# Shaping a minibinder for a bacterial DNA alkylation repair protein

Our target is a bacterial DNA alkylation repair protein, or possibly one domain of it.

Target sequence: MNNIFEFIDNKVEFLNENNPIGAHIKTGDIRKLSGKVFRMLPDQKIEHIIPLCERLLEERRWEKGVIAFDWANRVHKQYTKNTYSVFYLWLKKYVRGWGDCDDFCTHAFGNLLLQYKELFTNVLEWTEDEDFWVRRASAVILIPSIMRNDFKRLKPFYIADRLMNDKHELVLKGYGWMLKSFSQVNKEEVIDYLINNHKNMPRVSFRYAIEKMDKESRSFLMSL

Starting binder: MKASREEMADLLQMAYDDVVMEDDPRLLRRLYREYAGGSIDAFRRLFKEYLGINADALMKELR

Modelled complex:
Amino acid sequence: MNNIFEFIDNKVEFLNENNPIGAHIKTGDIRKLSGKVFRMLPDQKIEHIIPLCERLLEERRWEKGVIAFDWANRVHKQYTKNTYSVFYLWLKKYVRGWGDCDDFCTHAFGNLLLQYKELFTNVLEWTEDEDFWVRRASAVILIPSIMRNDFKRLKPFYIADRLMNDKHELVLKGYGWMLKSFSQVNKEEVIDYLINNHKNMPRVSFRYAIEKMDKESRSFLMSL
Amino acid sequence: MKASREEMADLLQMAYDDVVMEDDPRLLRRLYREYAGGSIDAFRRLFKEYLGINADALMKELR
């Protein structure tokens, strides 16, 4: 245990030193390291993993955040409803950028919601948060459930309605991305939603939502 | 010799993430060619076997 953080530090430093000047470590390389180290841990119970993740997150370094969120995700079979209070605190305390928000919400936190759909009530409240990262998270967290076609009880359009004219561009892009994902499993319902809302919906959200649709659908929707 | 079960799961997860987060199907298409032999059914079974997930939405990227 005491050497695991030093081991990670050495491996991260090695990855940084072996990159060309001007390049940075790819998230995929960090996740490969993360997986290897996780499999070496003698105890993978969630009550032991969570404190390790929090120690990594307290370092406030991008690479350590990727590892922490990855380990938290790997123990998803051990989640309970009470895991929500841990992950909500992490969202409020440690998420400060695109990568952090999207990584956490599309993996660990999104998997928690996938398993405990009743937490959608809490996610709805995020749409009113002062922190735009939390408001963006309210949309992005739905994506894993949507893409797995397992979103019963989740109401993606309720989230889009609440965020429709958010002041922050990253929130607008966030629910646009969520609608893009939703269109891949529920295309006709998303088309109907866009028809009904095109006059009020910010253009950036609308353009995101149609990005993966077929050419005919995109041409029609863009003509509105 | 080949990727362990856990390494295969990691590769499939990376391919899934590339599509969902980056709109980048290149790894997904490579894994499809290398491990599914052009069979969409075989590829869906890989995601179910290794990740326990329904990957139907991703299969549209192979068309």

Every structure and binding effect I describe is a computed prediction, not a measurement.

## Helix 1 and the loops

We begin with V20R+M21F, in the binder's first helix. V20 rests against target M147 and makes a backbone hydrogen bond to target W177, while M21 lies against target D102 and W177. Set against the parent, our best design so far, this variant is a much weaker predicted binder. No reliable binding pose emerges. Perhaps this largely nonpolar patch tolerates charge or a rigid ring poorly.

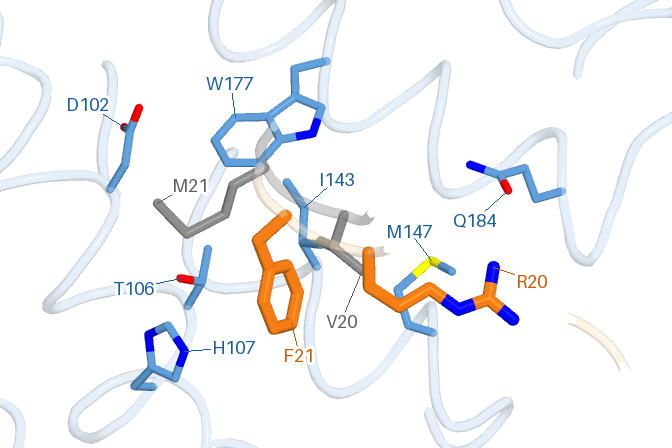
V20R+M21F near target D102, M147 and W177, with old side chains gray, new ones orange and target residues blue. These views use one predicted model apiece and draw its polar contacts as dashes; the text follows the consensus of the predictions, so the two can differ.

Round two is E6Q+M21A+A57L. Binder E6 leans on target R39, M21 sits as before, and A57, in helix 4, grazes target M147 and V185. In this variant, the modelled interaction is greatly weakened. Again the binder cannot be placed with confidence. Alanine may leave a gap beside target W177, though either companion mutation could contribute.

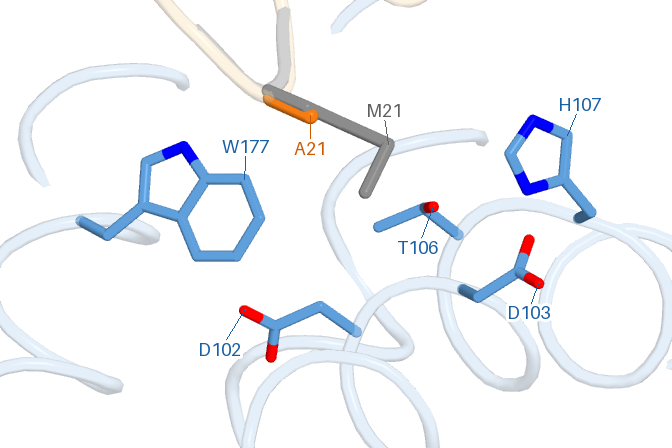
M21A, laid onto the parent's pose, near target D102 and W177.

Round three is L27E+I53Y. Binder L27, in helix 2, has no lasting target contact, and the loop residue I53 lies against target R148. My prediction is that this pair strengthens binding, and it becomes the parent. E27 stays clear of the target, while Y53 still meets R148. An aromatic ring suits arginine's flat charged group, a plausible explanation, though the mutations are not separated.

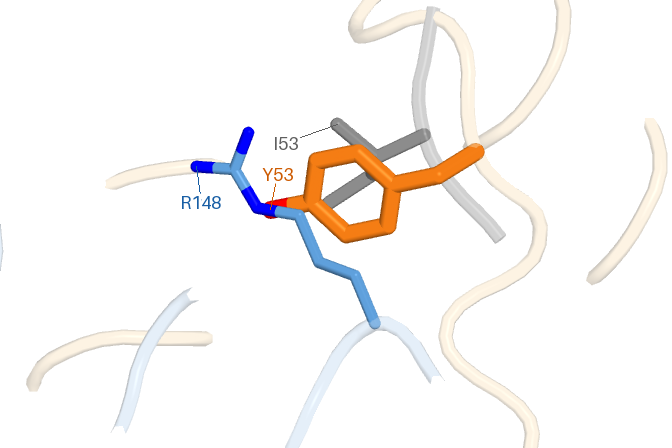
I53Y beside target R148.

Round four brings M21Y+Y53D, changing the methionine on target D102 and W177 and the tyrosine on target R148. The predicted interaction suffers, so the parent stays. Y21 hydrogen-bonds to the backbone of target T106 and touches T106, H107 and W177, while D53 forms a salt bridge with target R148. These polar contacts may not repay the cost of shedding water.

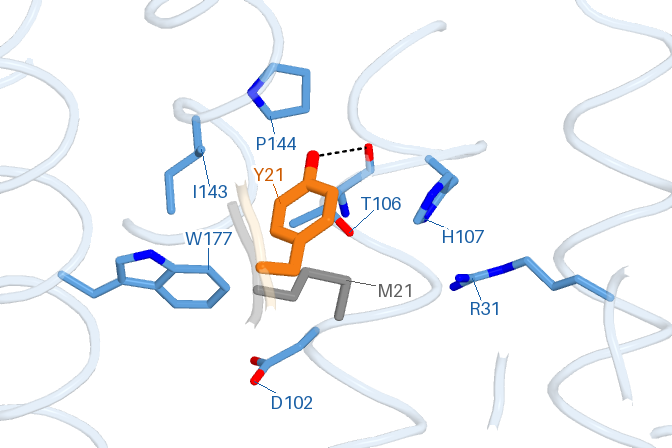
M21Y among target D102, T106, H107 and W177.

Round five is Q13M+D23Y. Binder Q13, in helix 1, brushes target H107. The loop residue D23 makes salt bridges with target K180 and K212, close to the like-charged E211. Compared with the parent, the variant is a far weaker predicted binder. M13 grazes target N73, and Y23 hydrogen-bonds to target W177 and lies against the lysines. Binder Y53 and N54 also gain contacts with target R148. I suspect none of this replaces the lost charge pairing.

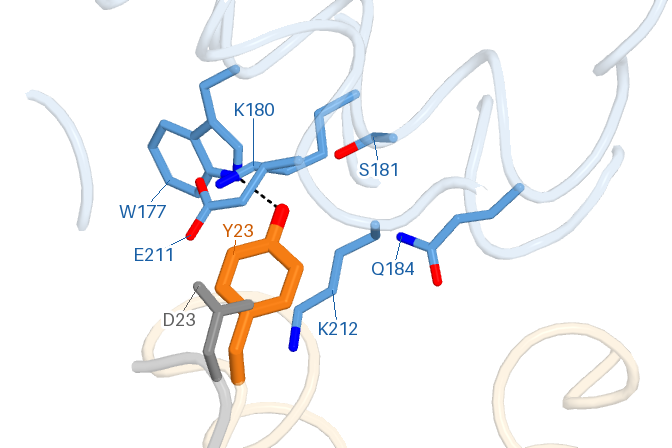
D23Y near target W177, K180, E211 and K212.

## Position 17 and helix 4

Round six is D17H+L58P. Binder D17, in helix 1, forms a salt bridge with target R31 and hydrogen-bonds and nestles against target H107. L58 only skims target M147. Here the computed interaction is severely weakened, with no dependable pose. Histidine lacks the negative charge, and proline may disrupt helix 4, so we have two suspects.

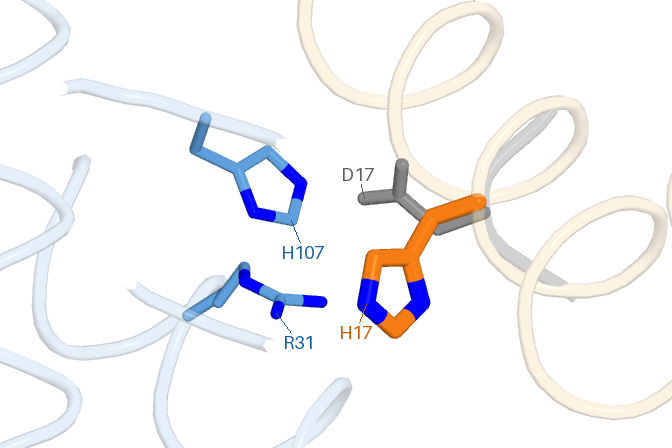
D17H, laid onto the parent's pose, beside target R31 and H107.

Round seven is E6D+D17Q+A57N, at binder positions that respectively touch target R39, bond to R31 and H107, and graze M147 and V185. I expect this combination to weaken binding greatly. The model settles on no trustworthy arrangement. Glutamine can hydrogen-bond but cannot form a salt bridge, again suggesting that D17's charge matters.

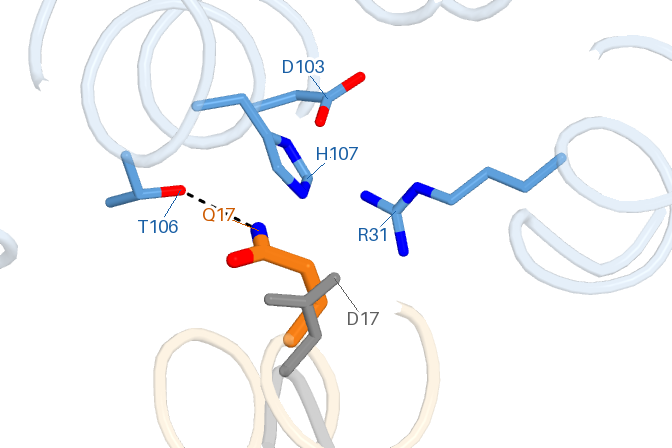
D17Q near target R31 and H107.

Round eight is E7R+A57V. Binder E7, in helix 1, just reaches target R39, and A57 just reaches target M147 and V185. The predicted interaction benefits, and we carry both mutations forward. R7 makes no persistent contact, but V57 settles against target M147 and Q184, probably filling space that alanine leaves open. Elsewhere, binder Y53 gains a hydrogen bond to target R148, and binder D23 loses its salt bridge to target K212.

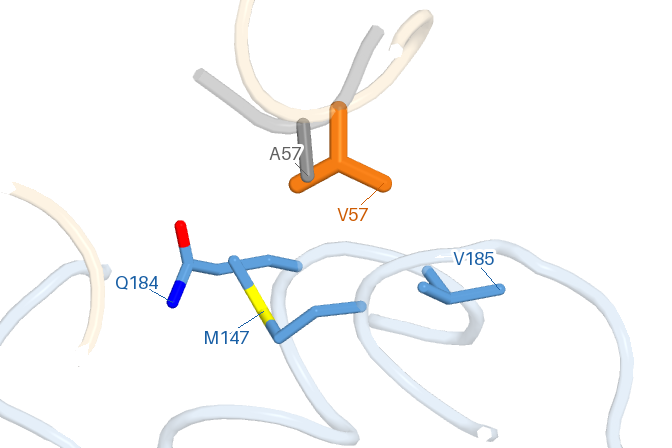
A57V beside target M147, Q184 and V185.

Round nine is Y53I+E61K. Binder Y53 rests on target R148 and hydrogen-bonds to it, while E61, in helix 4, makes a salt bridge with target K212. Against the new parent, this is a much weaker predicted binder, and its placement is uncertain. Isoleucine cannot supply that hydrogen bond, and lysine probably turns attraction to target K212 into repulsion.

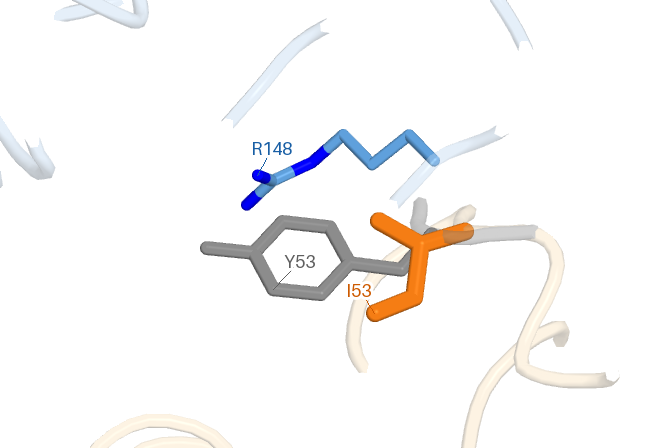
Y53I beside target R148.

## Along helix 1

Round ten is V20M+M21F+V57I. Binder V20 meets target M147 and W177, M21 meets target D102 and W177, and V57 meets target M147 and Q184. In this variant, the predicted interaction is sharply weakened. Yet F21 spreads onto target D103, T106 and H107, I57 adds target V185, and binder D23 regains target K212. M20 keeps target M147 but loses the backbone hydrogen bond to W177. Larger side chains may touch more while seating the helix less well.

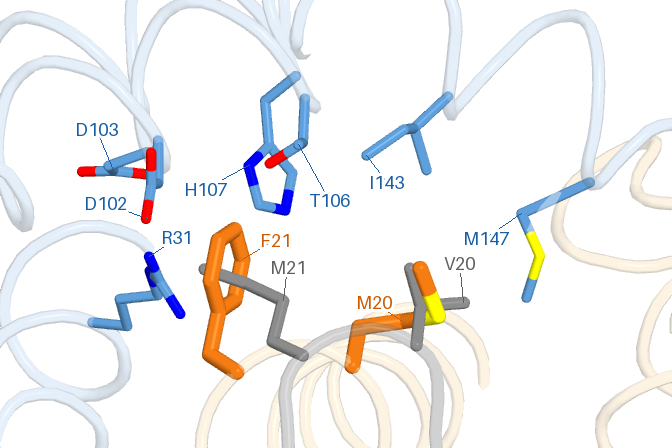
V20M+M21F near target D102, T106, H107 and M147.

Round eleven is E6D+V20I+M21F, revisiting that same pair along with the glutamate on target R39. My expectation is much weaker binding. D6 keeps target R39, I20 keeps target M147, and F21 touches target T106 and W177, but the backbone hydrogen bond disappears again. Binder D23 trades target K180 for K212, while binder K2 and M14 pick up target Q44 and G28, respectively. That pattern suggests a shifted helix.

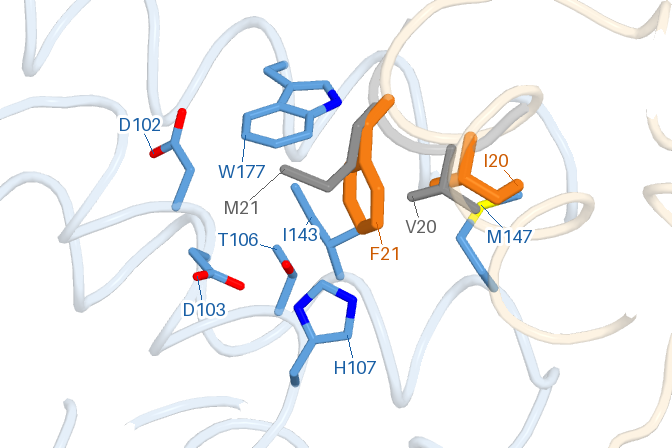
V20I+M21F near target T106, M147 and W177.

Round twelve is K2Y+D17W. Binder K2, near the chain's start, brushes target Q44, and D17 holds target R31 and H107. The modelled interaction suffers badly, leaving no convincing pose. Tryptophan is bulky, but what it shares with histidine and glutamine is the missing negative charge, the simpler explanation.

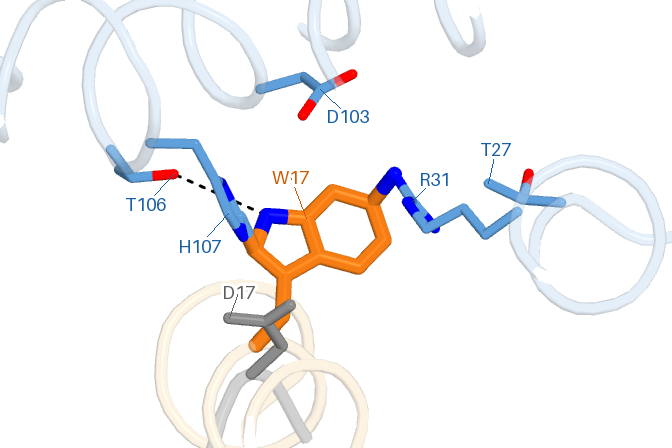
D17W near target R31 and H107.

## The margins of the interface

Round thirteen is A3P+R7E+F47Y, in the binder's opening loop, helix 1 and helix 3. None of these residues touches the target consistently. Set against the parent, the variant is a stronger predicted binder, and it takes over. The new residues make no steady contact either, so contacts don't explain the gain. Notice that position 7 is glutamate again, so arginine there appears dispensable.

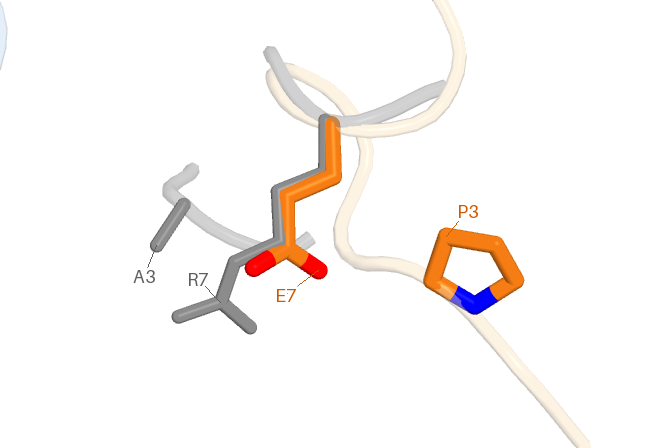
A3P+R7E, with no target residue close enough to draw.

Round fourteen is E6K+Y53F. Binder E6 leans on target R39, and Y53 both touches and hydrogen-bonds to target R148. In this variant, the computed interaction is weakened. Both new residues still touch their partners, and binder Y16 gains contact with target M147, but the hydrogen bond is gone. The missing hydroxyl could be responsible, as could a positive charge beside target R39.

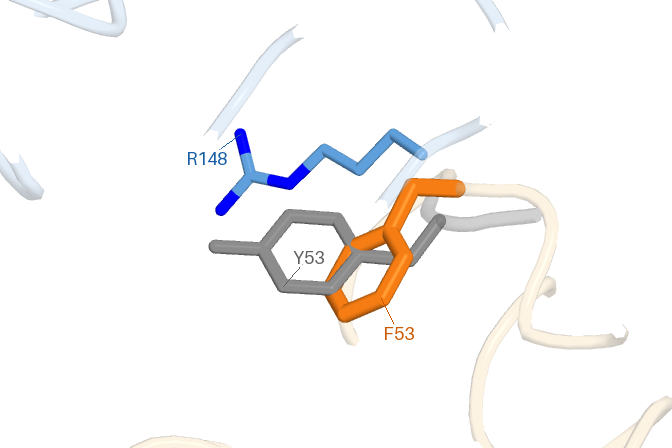
Y53F beside target R148.

## Positions 21 and 57

Round fifteen is M14I+M21H+V57M. In this parent, helix 1's M14 lies against target G28 and K32, M21 against target D102 and W177, and V57 against target M147 and Q184. I predict that these mutations weaken binding. I14 keeps only target K32, H21 adds a hydrogen bond to target T106, and M57 extends to target V185. Lost packing at 14, or a ring replacing flexible methionine at 21, may outweigh those additions.

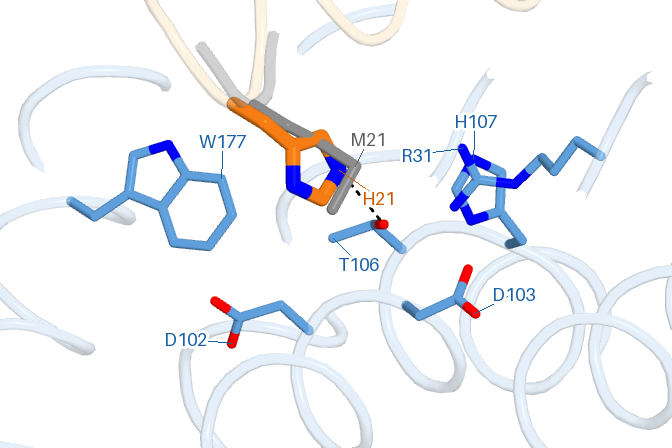
M21H near target D102, T106 and W177.

Round sixteen is M21H+V57H, starting from those same contacts. The predicted interaction suffers heavily. H21 again hydrogen-bonds to target T106 but leaves D102, and H57 retains only target M147. Binder V20 loses target M147, while binder N54 gains target R148. Polar rings at both positions may disturb the fit around that target methionine.

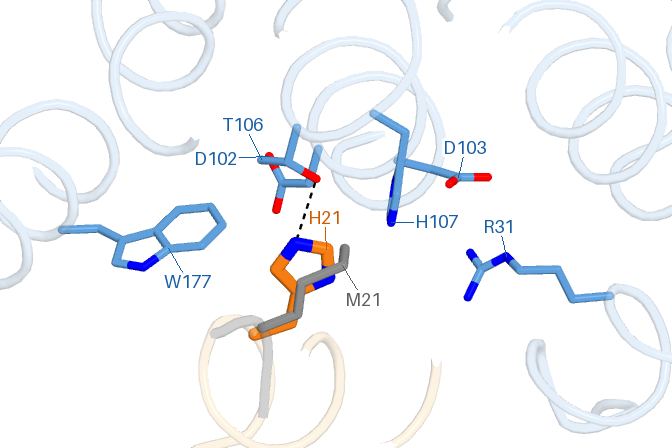
M21H among target D102, T106, H107 and W177.

## The whole interface

The best design is the one from round thirteen, A3P+L27E+F47Y+I53Y+A57V relative to the start. It is predicted to bind far better than the starting binder, with a confidently modelled interface.

Final binder: MKPSREEMADLLQMAYDDVVMEDDPRELRRLYREYAGGSIDAFRRLYKEYLGYNADVLMKELR

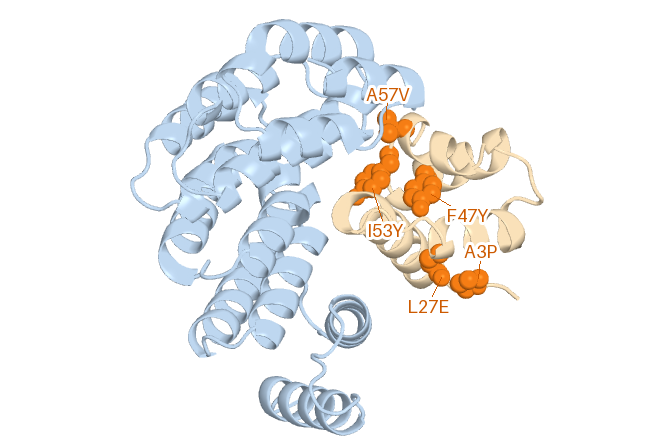
The final complex, with the target pale blue, the binder pale orange and side chains that differ from the start as orange spheres.

So what does this target want? Every round combines mutations, so individual preferences remain inferences. The predictions favor acidic binder residues facing the target's basic ones: D10 with R39 and R74, D17 with R31, D23 with K180, and E61 with K212.

They also favor nonpolar side chains of moderate size: valine at binder position 20 against target M147, flexible methionine at 21 against target W177, and valine at 57 against target M147 and Q184. At 53 they favor tyrosine, offering target R148 both a ring and a hydroxyl. In support, binder E6 rests on target R39, M14 on target G28 and K32, and K60 hydrogen-bonds to the backbone of target Q184.

The predictions argue against removing the acids at binder positions 17, 23 and 61, enlarging 20, putting a ring or alanine at 21, or placing proline in helix 4. They favor keeping the charge pairs and a close fit over simply touching more of the target.